# Fitting a minibinder to a NIPSNAP domain

How can a small protein grip a surface where oily side chains lie among charged and polar ones? Burying the oily groups is favorable, but a polar group stripped of its water needs a new partner. That is the problem on this NIPSNAP domain-containing protein from Chloroflexota, where the site spans both helices and strands. Every structure and outcome here is a model's plausible estimate, and none has been measured.

Target sequence: MAIVERRIFYGKVGKRHLLIAQMRELDGLFQQFRIPFKTRLMSDFNSGSTDRIIFETEYDNPGDLEAAEAGGFSNPEAEQTFSQWSAKLNDLILYAEVNHWQNQD

The 80-residue starting binder: DDDDEALLARFLPFLRPFYAGRDFFVVIVVDDDDPDDAPSTTIYVAPPDLSPEELLDIAKARFRGDPNYRFKTFTVRRRR

Predicted complex (target, then binder):
Amino acid sequence: MAIVERRIFYGKVGKRHLLIAQMRELDGLFQQFRIPFKTRLMSDFNSGSTDRIIFETEYDNPGDLEAAEAGGFSNPEAEQTFSQWSAKLNDLILYAEVNHWQNQD
Amino acid sequence: DDDDEALLARFLPFLRPFYAGRDFFVVIVVDDDDPDDAPSTTIYVAPPDLSPEELLDIAKARFRGDPNYRFKTFTVRRRR
Repeated sequence: MAIVERRIFYGKVGKRHLLIAQMRELDGLFQQFRIPFKTRLMSDFNSGSTDRIIFETEYDNPGDLEAAEAGGFSNPEAEQTFSQWSAKLNDLILYAEVNHWQNQD
Repeated sequence: DDDDEALLARFLPFLRPFYAGRDFFVVIVVDDDDPDDAPSTTIYVAPPDLSPEELLDIAKARFRGDPNYRFKTFTVRRRR
């Protein structure tokens, strides 16, 4: 069954559009390093927290996560690129909440 | 604290790609009522701009101080 990792980013005031753009850049990096996650990006709509966005990654089984680690995240070039990406992210957010869900389809 | 290290190690592969290259703080919320083989957890992650105490306070507020939850705080050092 597929696993969904949901990250709720609580953005700094006024950074919403930058945070959305930052997460779209992450999708490009997943493609560049052939990380096989399905992704979903959602922004707040009428919830009273306009600087909050949700980024989800989905993988079909634990083997896909292991393959992504071995081929992408453990790659020194990928690690350096994600480090540079995350440094920019850290300027946009206060904190994140992370949950894991199992898809019951 | 061997149990704490095992808990962090379970989730660390999921956290490091998003926070590579920097130290970060983690609060892991564990529900004591869940079975050991399938515990439910919620994870809070912050860059060093928040203090560990501030992040812990956020996590506790979200769970309204319910005594069934344990809060485990970690500082994760950047990988060289």

Edits always refer to binder residues. Each design is made from the current lead, initially the starting binder, and compared with it.

## 1. Y19→Q/R79→S

What happens with Y19→Q/R79→S? Predicted affinity holds about steady, and the current lead stays. Y19, in the first helix, only grazes the target around F9 and I93, while loop residue R79 brushes target E79. Neither replacement makes a lasting contact, so apparently little was at stake.

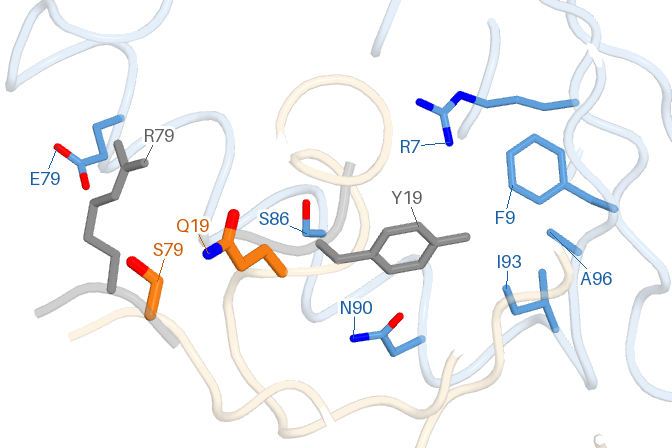
Y19→Q/R79→S near target F9, E79 and I93, with old side chains gray, new ones orange and target residues blue. These views use one predicted model apiece and draw its polar contacts as dashes; the description keeps to bonds found in a majority of the models.

## 2. V45→Y/A46→F

Is there room for V45→Y/A46→F in the second strand? Computed binding goes down, and the binder can no longer be placed reliably. In the current lead, V45 pairs its backbone with target A96, and A46 rests on target Y95. Aromatic rings may crowd this close pairing of strands.

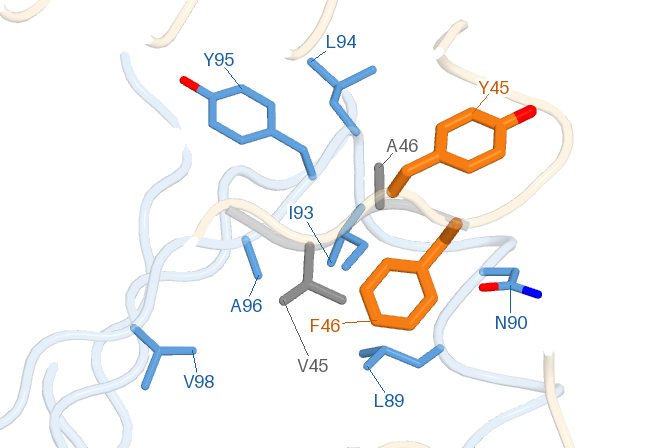
V45→Y/A46→F beside target L94, Y95 and A96.

## 3. F25→W/I58→E

What about F25→W/I58→E? This is expected to be a weaker binder, with an uncertain position on the target. F25, in the first strand, has no regular target contact, while I58, in the second helix, lies against target Y95. A charge may suit that ring poorly, though the tryptophan could also disturb the binder's fold.

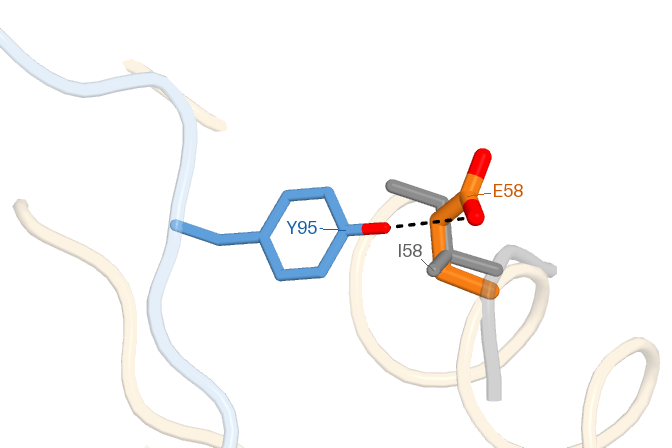
I58→E beside target Y95.

## 4. L55→Q/I58→L

How does the second helix take L55→Q/I58→L? Predicted affinity falls sharply, and no dependable binding arrangement emerges. Both original residues press against target Y95. One edit adds polarity and the other moves a branch, and either could spoil the fit around the ring.

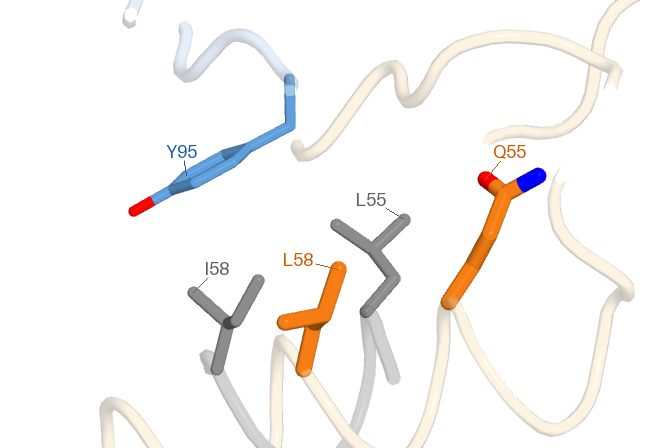
L55→Q/I58→L around target Y95.

## 5. Y19→S/T42→Y

What follows from Y19→S/T42→Y? Computed binding drops steeply, leaving the binder's placement in doubt. T42, in the second strand, lies against target E97 and hydrogen-bonds to target N99. Since position 19 has already tolerated glutamine, suspicion falls on the bulky ring at 42, though serine is not cleared.

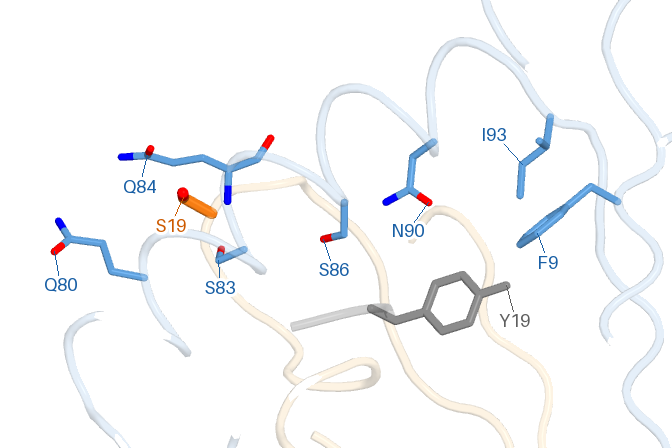
Y19→S, laid onto the earlier design's pose, near target F9, S86 and I93.

## 6. R22→Q/L50→M

What do the loop edits R22→Q/L50→M do? Predicted affinity rises, and this becomes the current lead. R22 only skimmed target A87 and N90, whereas Q22 hydrogen-bonds to N90. Flexible M50 keeps leucine's contact with target Y95 and also reaches L94. Binder A20 meets target F82 as well, so the gain has several possible sources.

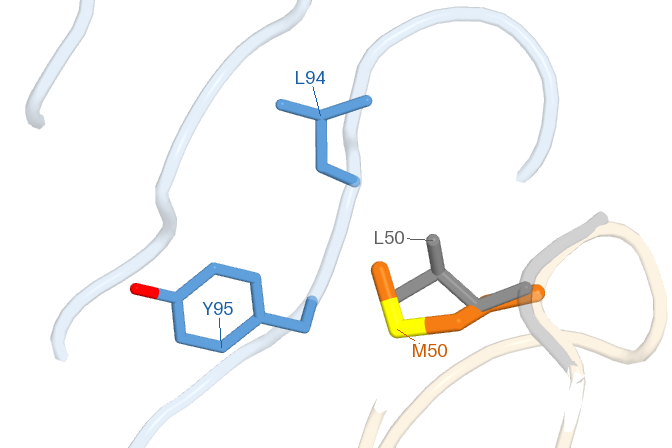
L50→M beside target L94 and Y95.

## 7. V45→I/L55→W

How does V45→I/L55→W compare? It is expected to be a much weaker binder, and its pose is unreliable. Both edits add bulk, one where the strand pairs with target A96 and the other where the helix meets target Y95. Crowding is a plausible cause at either place.

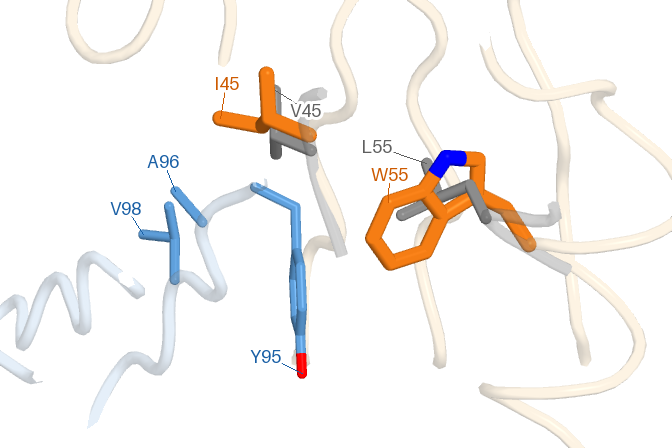
V45→I/L55→W near target Y95, A96 and V98.

## 8. F11→L/R62→G

What comes of F11→L/R62→G? The pair is predicted to diminish binding. L11, in the first helix, sits more firmly against target H100 than F11 did. But glycine gives up R62's salt bridge to target E97 and its hydrogen bonds to target Y10 and Y95, and may loosen the second helix. Binder A46, D49 and M50 lose contacts too, so removing the arginine is the likelier cause.

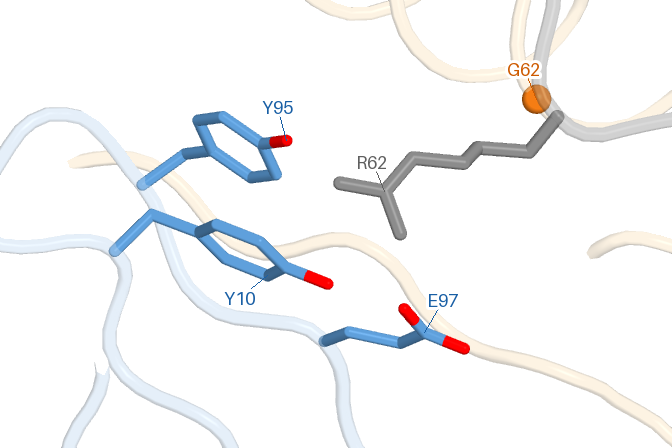
R62→G near target Y10, Y95 and E97.

## 9. P39→L/I43→L/D49→S

Where does P39→L/I43→L/D49→S leave us? Computed binding goes up, and all three edits are carried forward. In the loop, P39 made no lasting contact, while L39 reaches target I3 and H100. L43 preserves the strand's backbone pairing with target V98. S49 gives up a salt bridge to target K12, which appears dispensable in this combination.

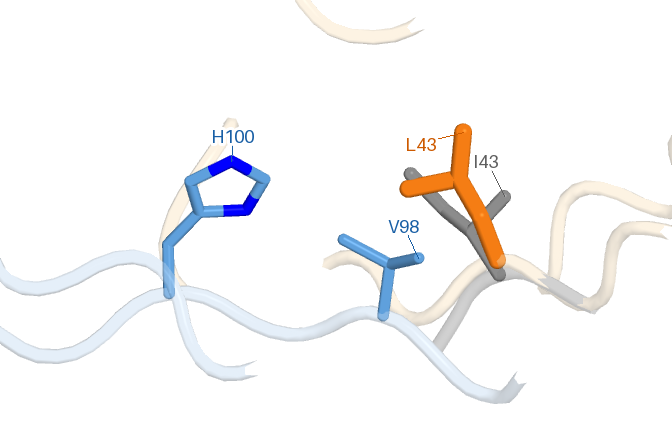
I43→L beside target V98 and H100.

## 10. Y19→V/A38→L

What is the effect of Y19→V/A38→L? It is predicted to boost binding, giving a new current lead. V19 merely brushes target S86, but loop residue L38 settles against target H100, which alanine hardly reached. Binder F18 gains contact with target L89, and L43 with target V98, although A20 and R62 lose hydrogen bonds. Better nonpolar contact may outweigh those losses.

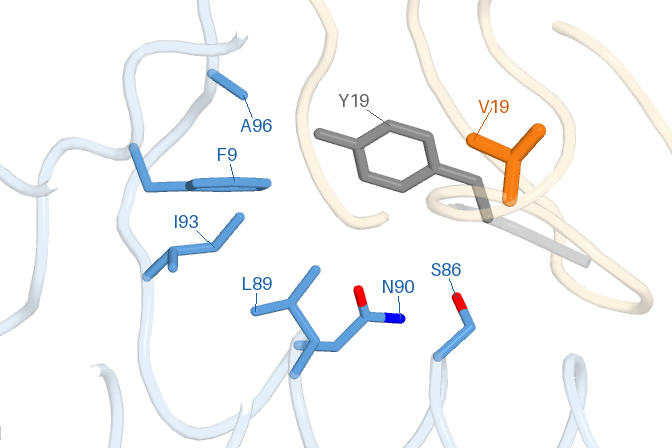
Y19→V near target F9, S86 and L89.

## 11. F18→Y/G21→T

How does the site respond to F18→Y/G21→T? Predicted affinity falls. F18, in the first helix, nestles among target F9, L89 and I93. Tyrosine leaves those contacts and hydrogen-bonds to target R7, while T21, in the following loop, leans on target S83. The new polar contact may not repay the lost hydrophobic ones, though replacing glycine could also strain the loop.

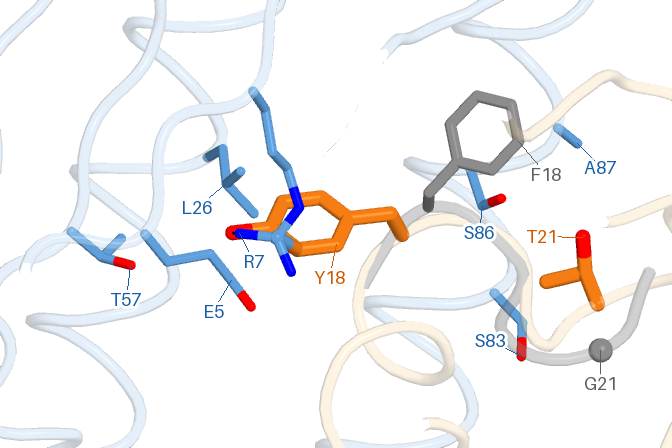
F18→Y/G21→T near target R7, L26 and S83.

## 12. G21→H/P47→W

And what of G21→H/P47→W, both in loops? The design is inferior by the score. H21 lies along target S83, S86 and A87 and hydrogen-bonds to S86. W47 keeps proline's contact with target N90 and adds I93. Yet binder L43 and A46 lose their side-chain contacts with target V98 and Y95, suggesting that the additions disturb the strand's seating.

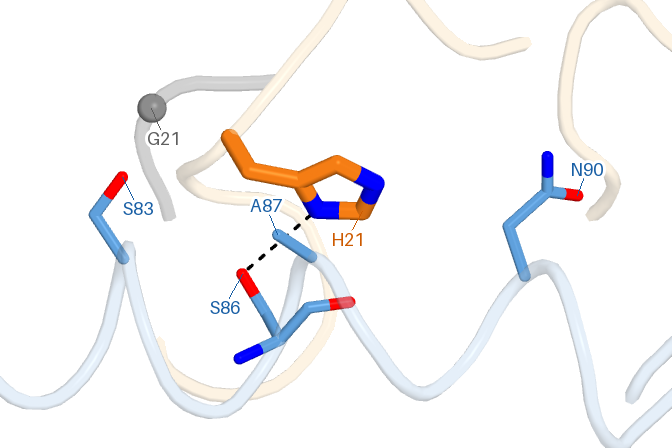
G21→H beside target S83, S86 and A87.

## 13. V19→A/L39→F

What does V19→A/L39→F bring? Computed binding goes down. A19, like valine, only grazes target S86. F39 keeps target H100 but trades leucine's contacts with W101 and Q102 for I3, Y59 and P62. That exchange may be unfavorable, but the contacts do not settle which edit is responsible.

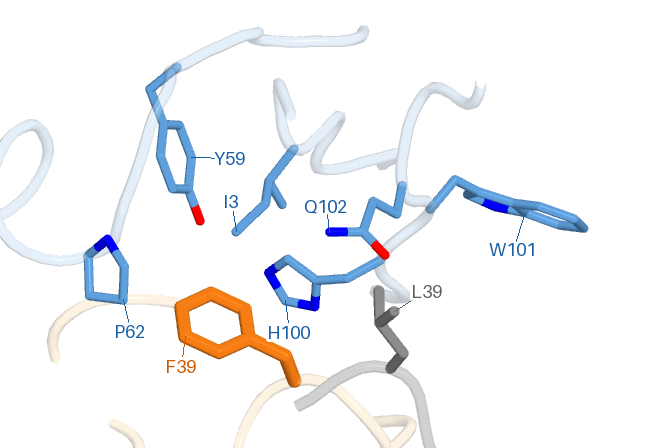
L39→F among target I3, Y59, H100 and W101.

## 14. D36→G/T73→V

Does D36→G/T73→V make a difference? This is expected to be a stronger binder, and it becomes the current lead. Neither position, in a loop and the third strand respectively, holds the target before or after. Elsewhere, binder F18 gains contact with target F55, and A20 and Q22 gain hydrogen bonds to target S86 and S83. Any effect is presumably indirect, perhaps through the binder's own shape.

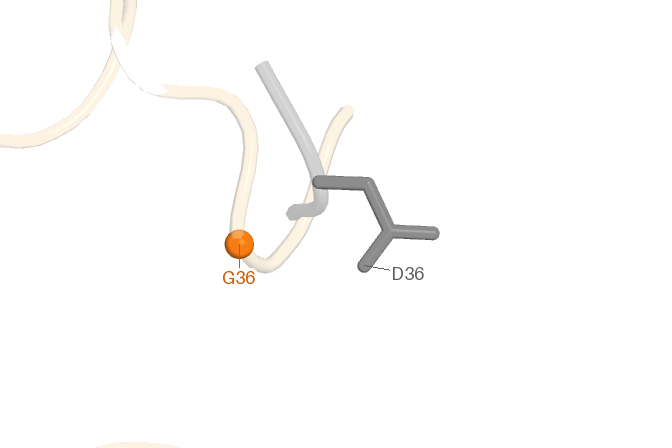
D36→G, with no target residue close enough to be drawn.

## 15. F14→Y/Y44→H/N68→G

How does F14→Y/Y44→H/N68→G fare? Predicted affinity falls a long way. In the first helix, Y14 keeps phenylalanine's contacts with target E5, R7, L65 and H100. In the second strand, H44 still hydrogen-bonds to target E97 but loses target Y95. Binder R16 also leaves target F73, while loop position 68 stays out of contact. The smaller, more polar ring at 44 is one suspect.

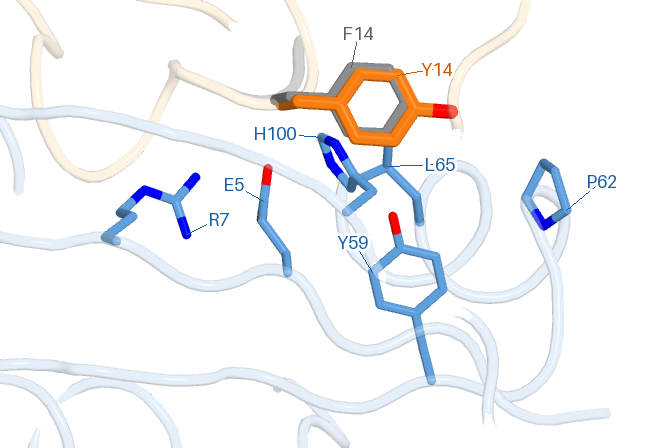
F14→Y near target E5, R7, L65 and H100.

## 16. F14→Y/P67→D

What if the edits are F14→Y/P67→D? Computed binding is essentially unchanged, so the current lead stands. Y14 loses target E5 but retains R7, L65 and H100, and loop position 67 has no target partner either way. Tyrosine at 14 seems tolerated, which points to the other edits in design 15.

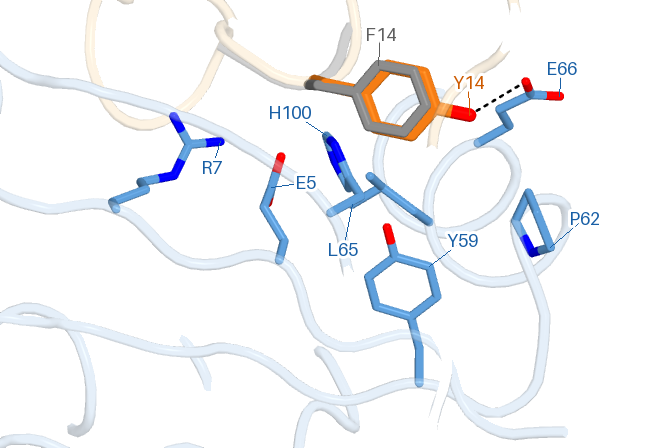
F14→Y beside target R7, L65 and H100.

## 17. F14→Y/Y44→F/R78→Q

What should we expect of F14→Y/Y44→F/R78→Q? Predicted affinity stays about level, and the edits are not kept. Y14 holds the original contacts, and loop position 78 remains uninvolved. F44 cannot hydrogen-bond to target E97 but still lies against both Y95 and E97. Set beside histidine, this suggests that contact with Y95 matters more than the hydrogen bond.

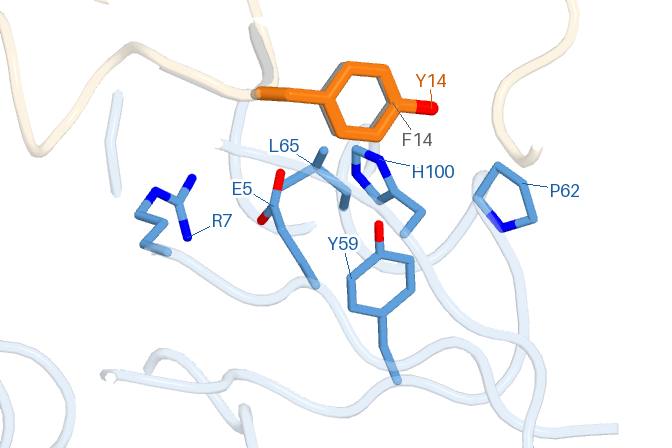
F14→Y with target E5, R7 and L65 nearby.

## 18. F18→M/L43→Y/R62→L

What results from F18→M/L43→Y/R62→L? The trio is predicted to diminish binding greatly. F18 fills a pocket lined by target R7, F9, L26, F55, W85 and L89, of which M18 keeps only F9. L62 loses arginine's bonds to target Y10 and E97. Y43 adds side-chain contact with target V98 and H100, but probably cannot offset the emptier pocket and missing salt bridge.

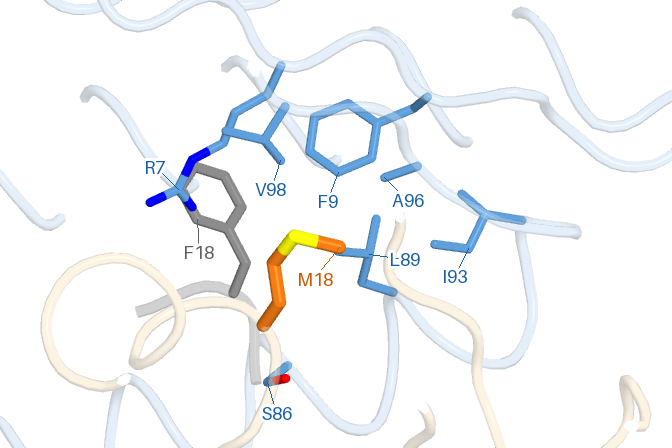
F18→M near target R7, F9 and L89.

## 19. L39→I/L43→I

What happens when L39→I/L43→I shifts each side chain's branch? Computed binding goes down heavily. L39 lies against target H100, W101 and Q102, whereas I39 just grazes H100. I43 keeps the backbone pairing with target V98. The lost reach at 39 is the more visible explanation, though the edits are not tested separately.

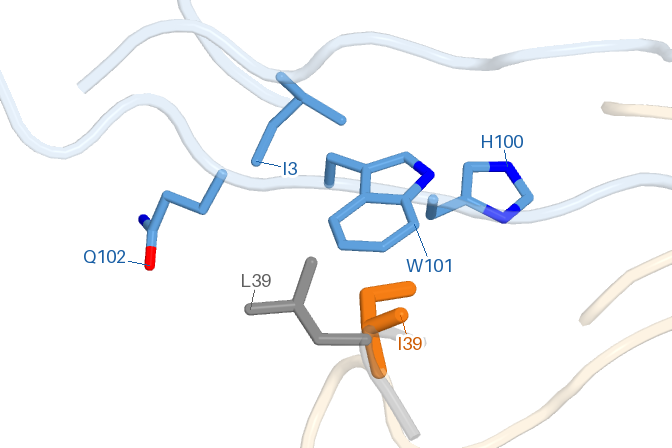
L39→I near target H100, W101 and Q102.

## The resulting binder

The best overall is design 14, which carries Y19→V/R22→Q/D36→G/A38→L/P39→L/I43→L/D49→S/L50→M/T73→V. Its predicted binding is far stronger than the starting binder's, and its interface is modelled with confidence.

Final sequence: DDDDEALLARFLPFLRPFVAGQDFFVVIVVDDDDPGDLLSTTLYVAPPSMSPEELLDIAKARFRGDPNYRFKVFTVRRRR

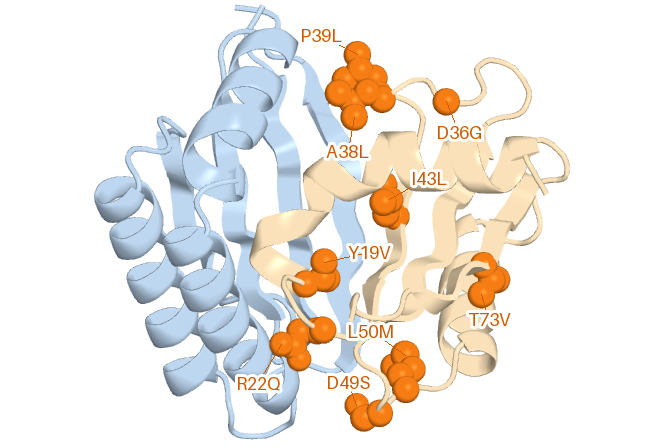
The final complex, with the target pale blue, the binder pale orange and side chains that differ from the start as orange spheres.

## What does this target want?

The predictions favor a binder strand whose backbone, at L43 and V45, pairs with target V98 and A96. They favor nonpolar cover for target Y95, supplied by binder A46, M50, L55, I58 and a six-membered aromatic ring at 44. In the first helix, phenylalanine at 18 suits the hydrophobic pocket, and either phenylalanine or tyrosine serves at 14. Leucines at 38 and 39 suit the surface around target H100. The favored polar partners are binder R62 for target E97 and Y10, and binder Q22 for target S83, S86 and N90.

The predictions disfavor designs that add bulk at binder positions 42, 45, 46 or 55, put polar residues at 55 or 58, or replace G21, F18, L39 or R62. Because the edits always come in groups, these are inferences about single positions. Throughout, an added contact is no guarantee of better computed binding, especially when it comes at the expense of an existing one.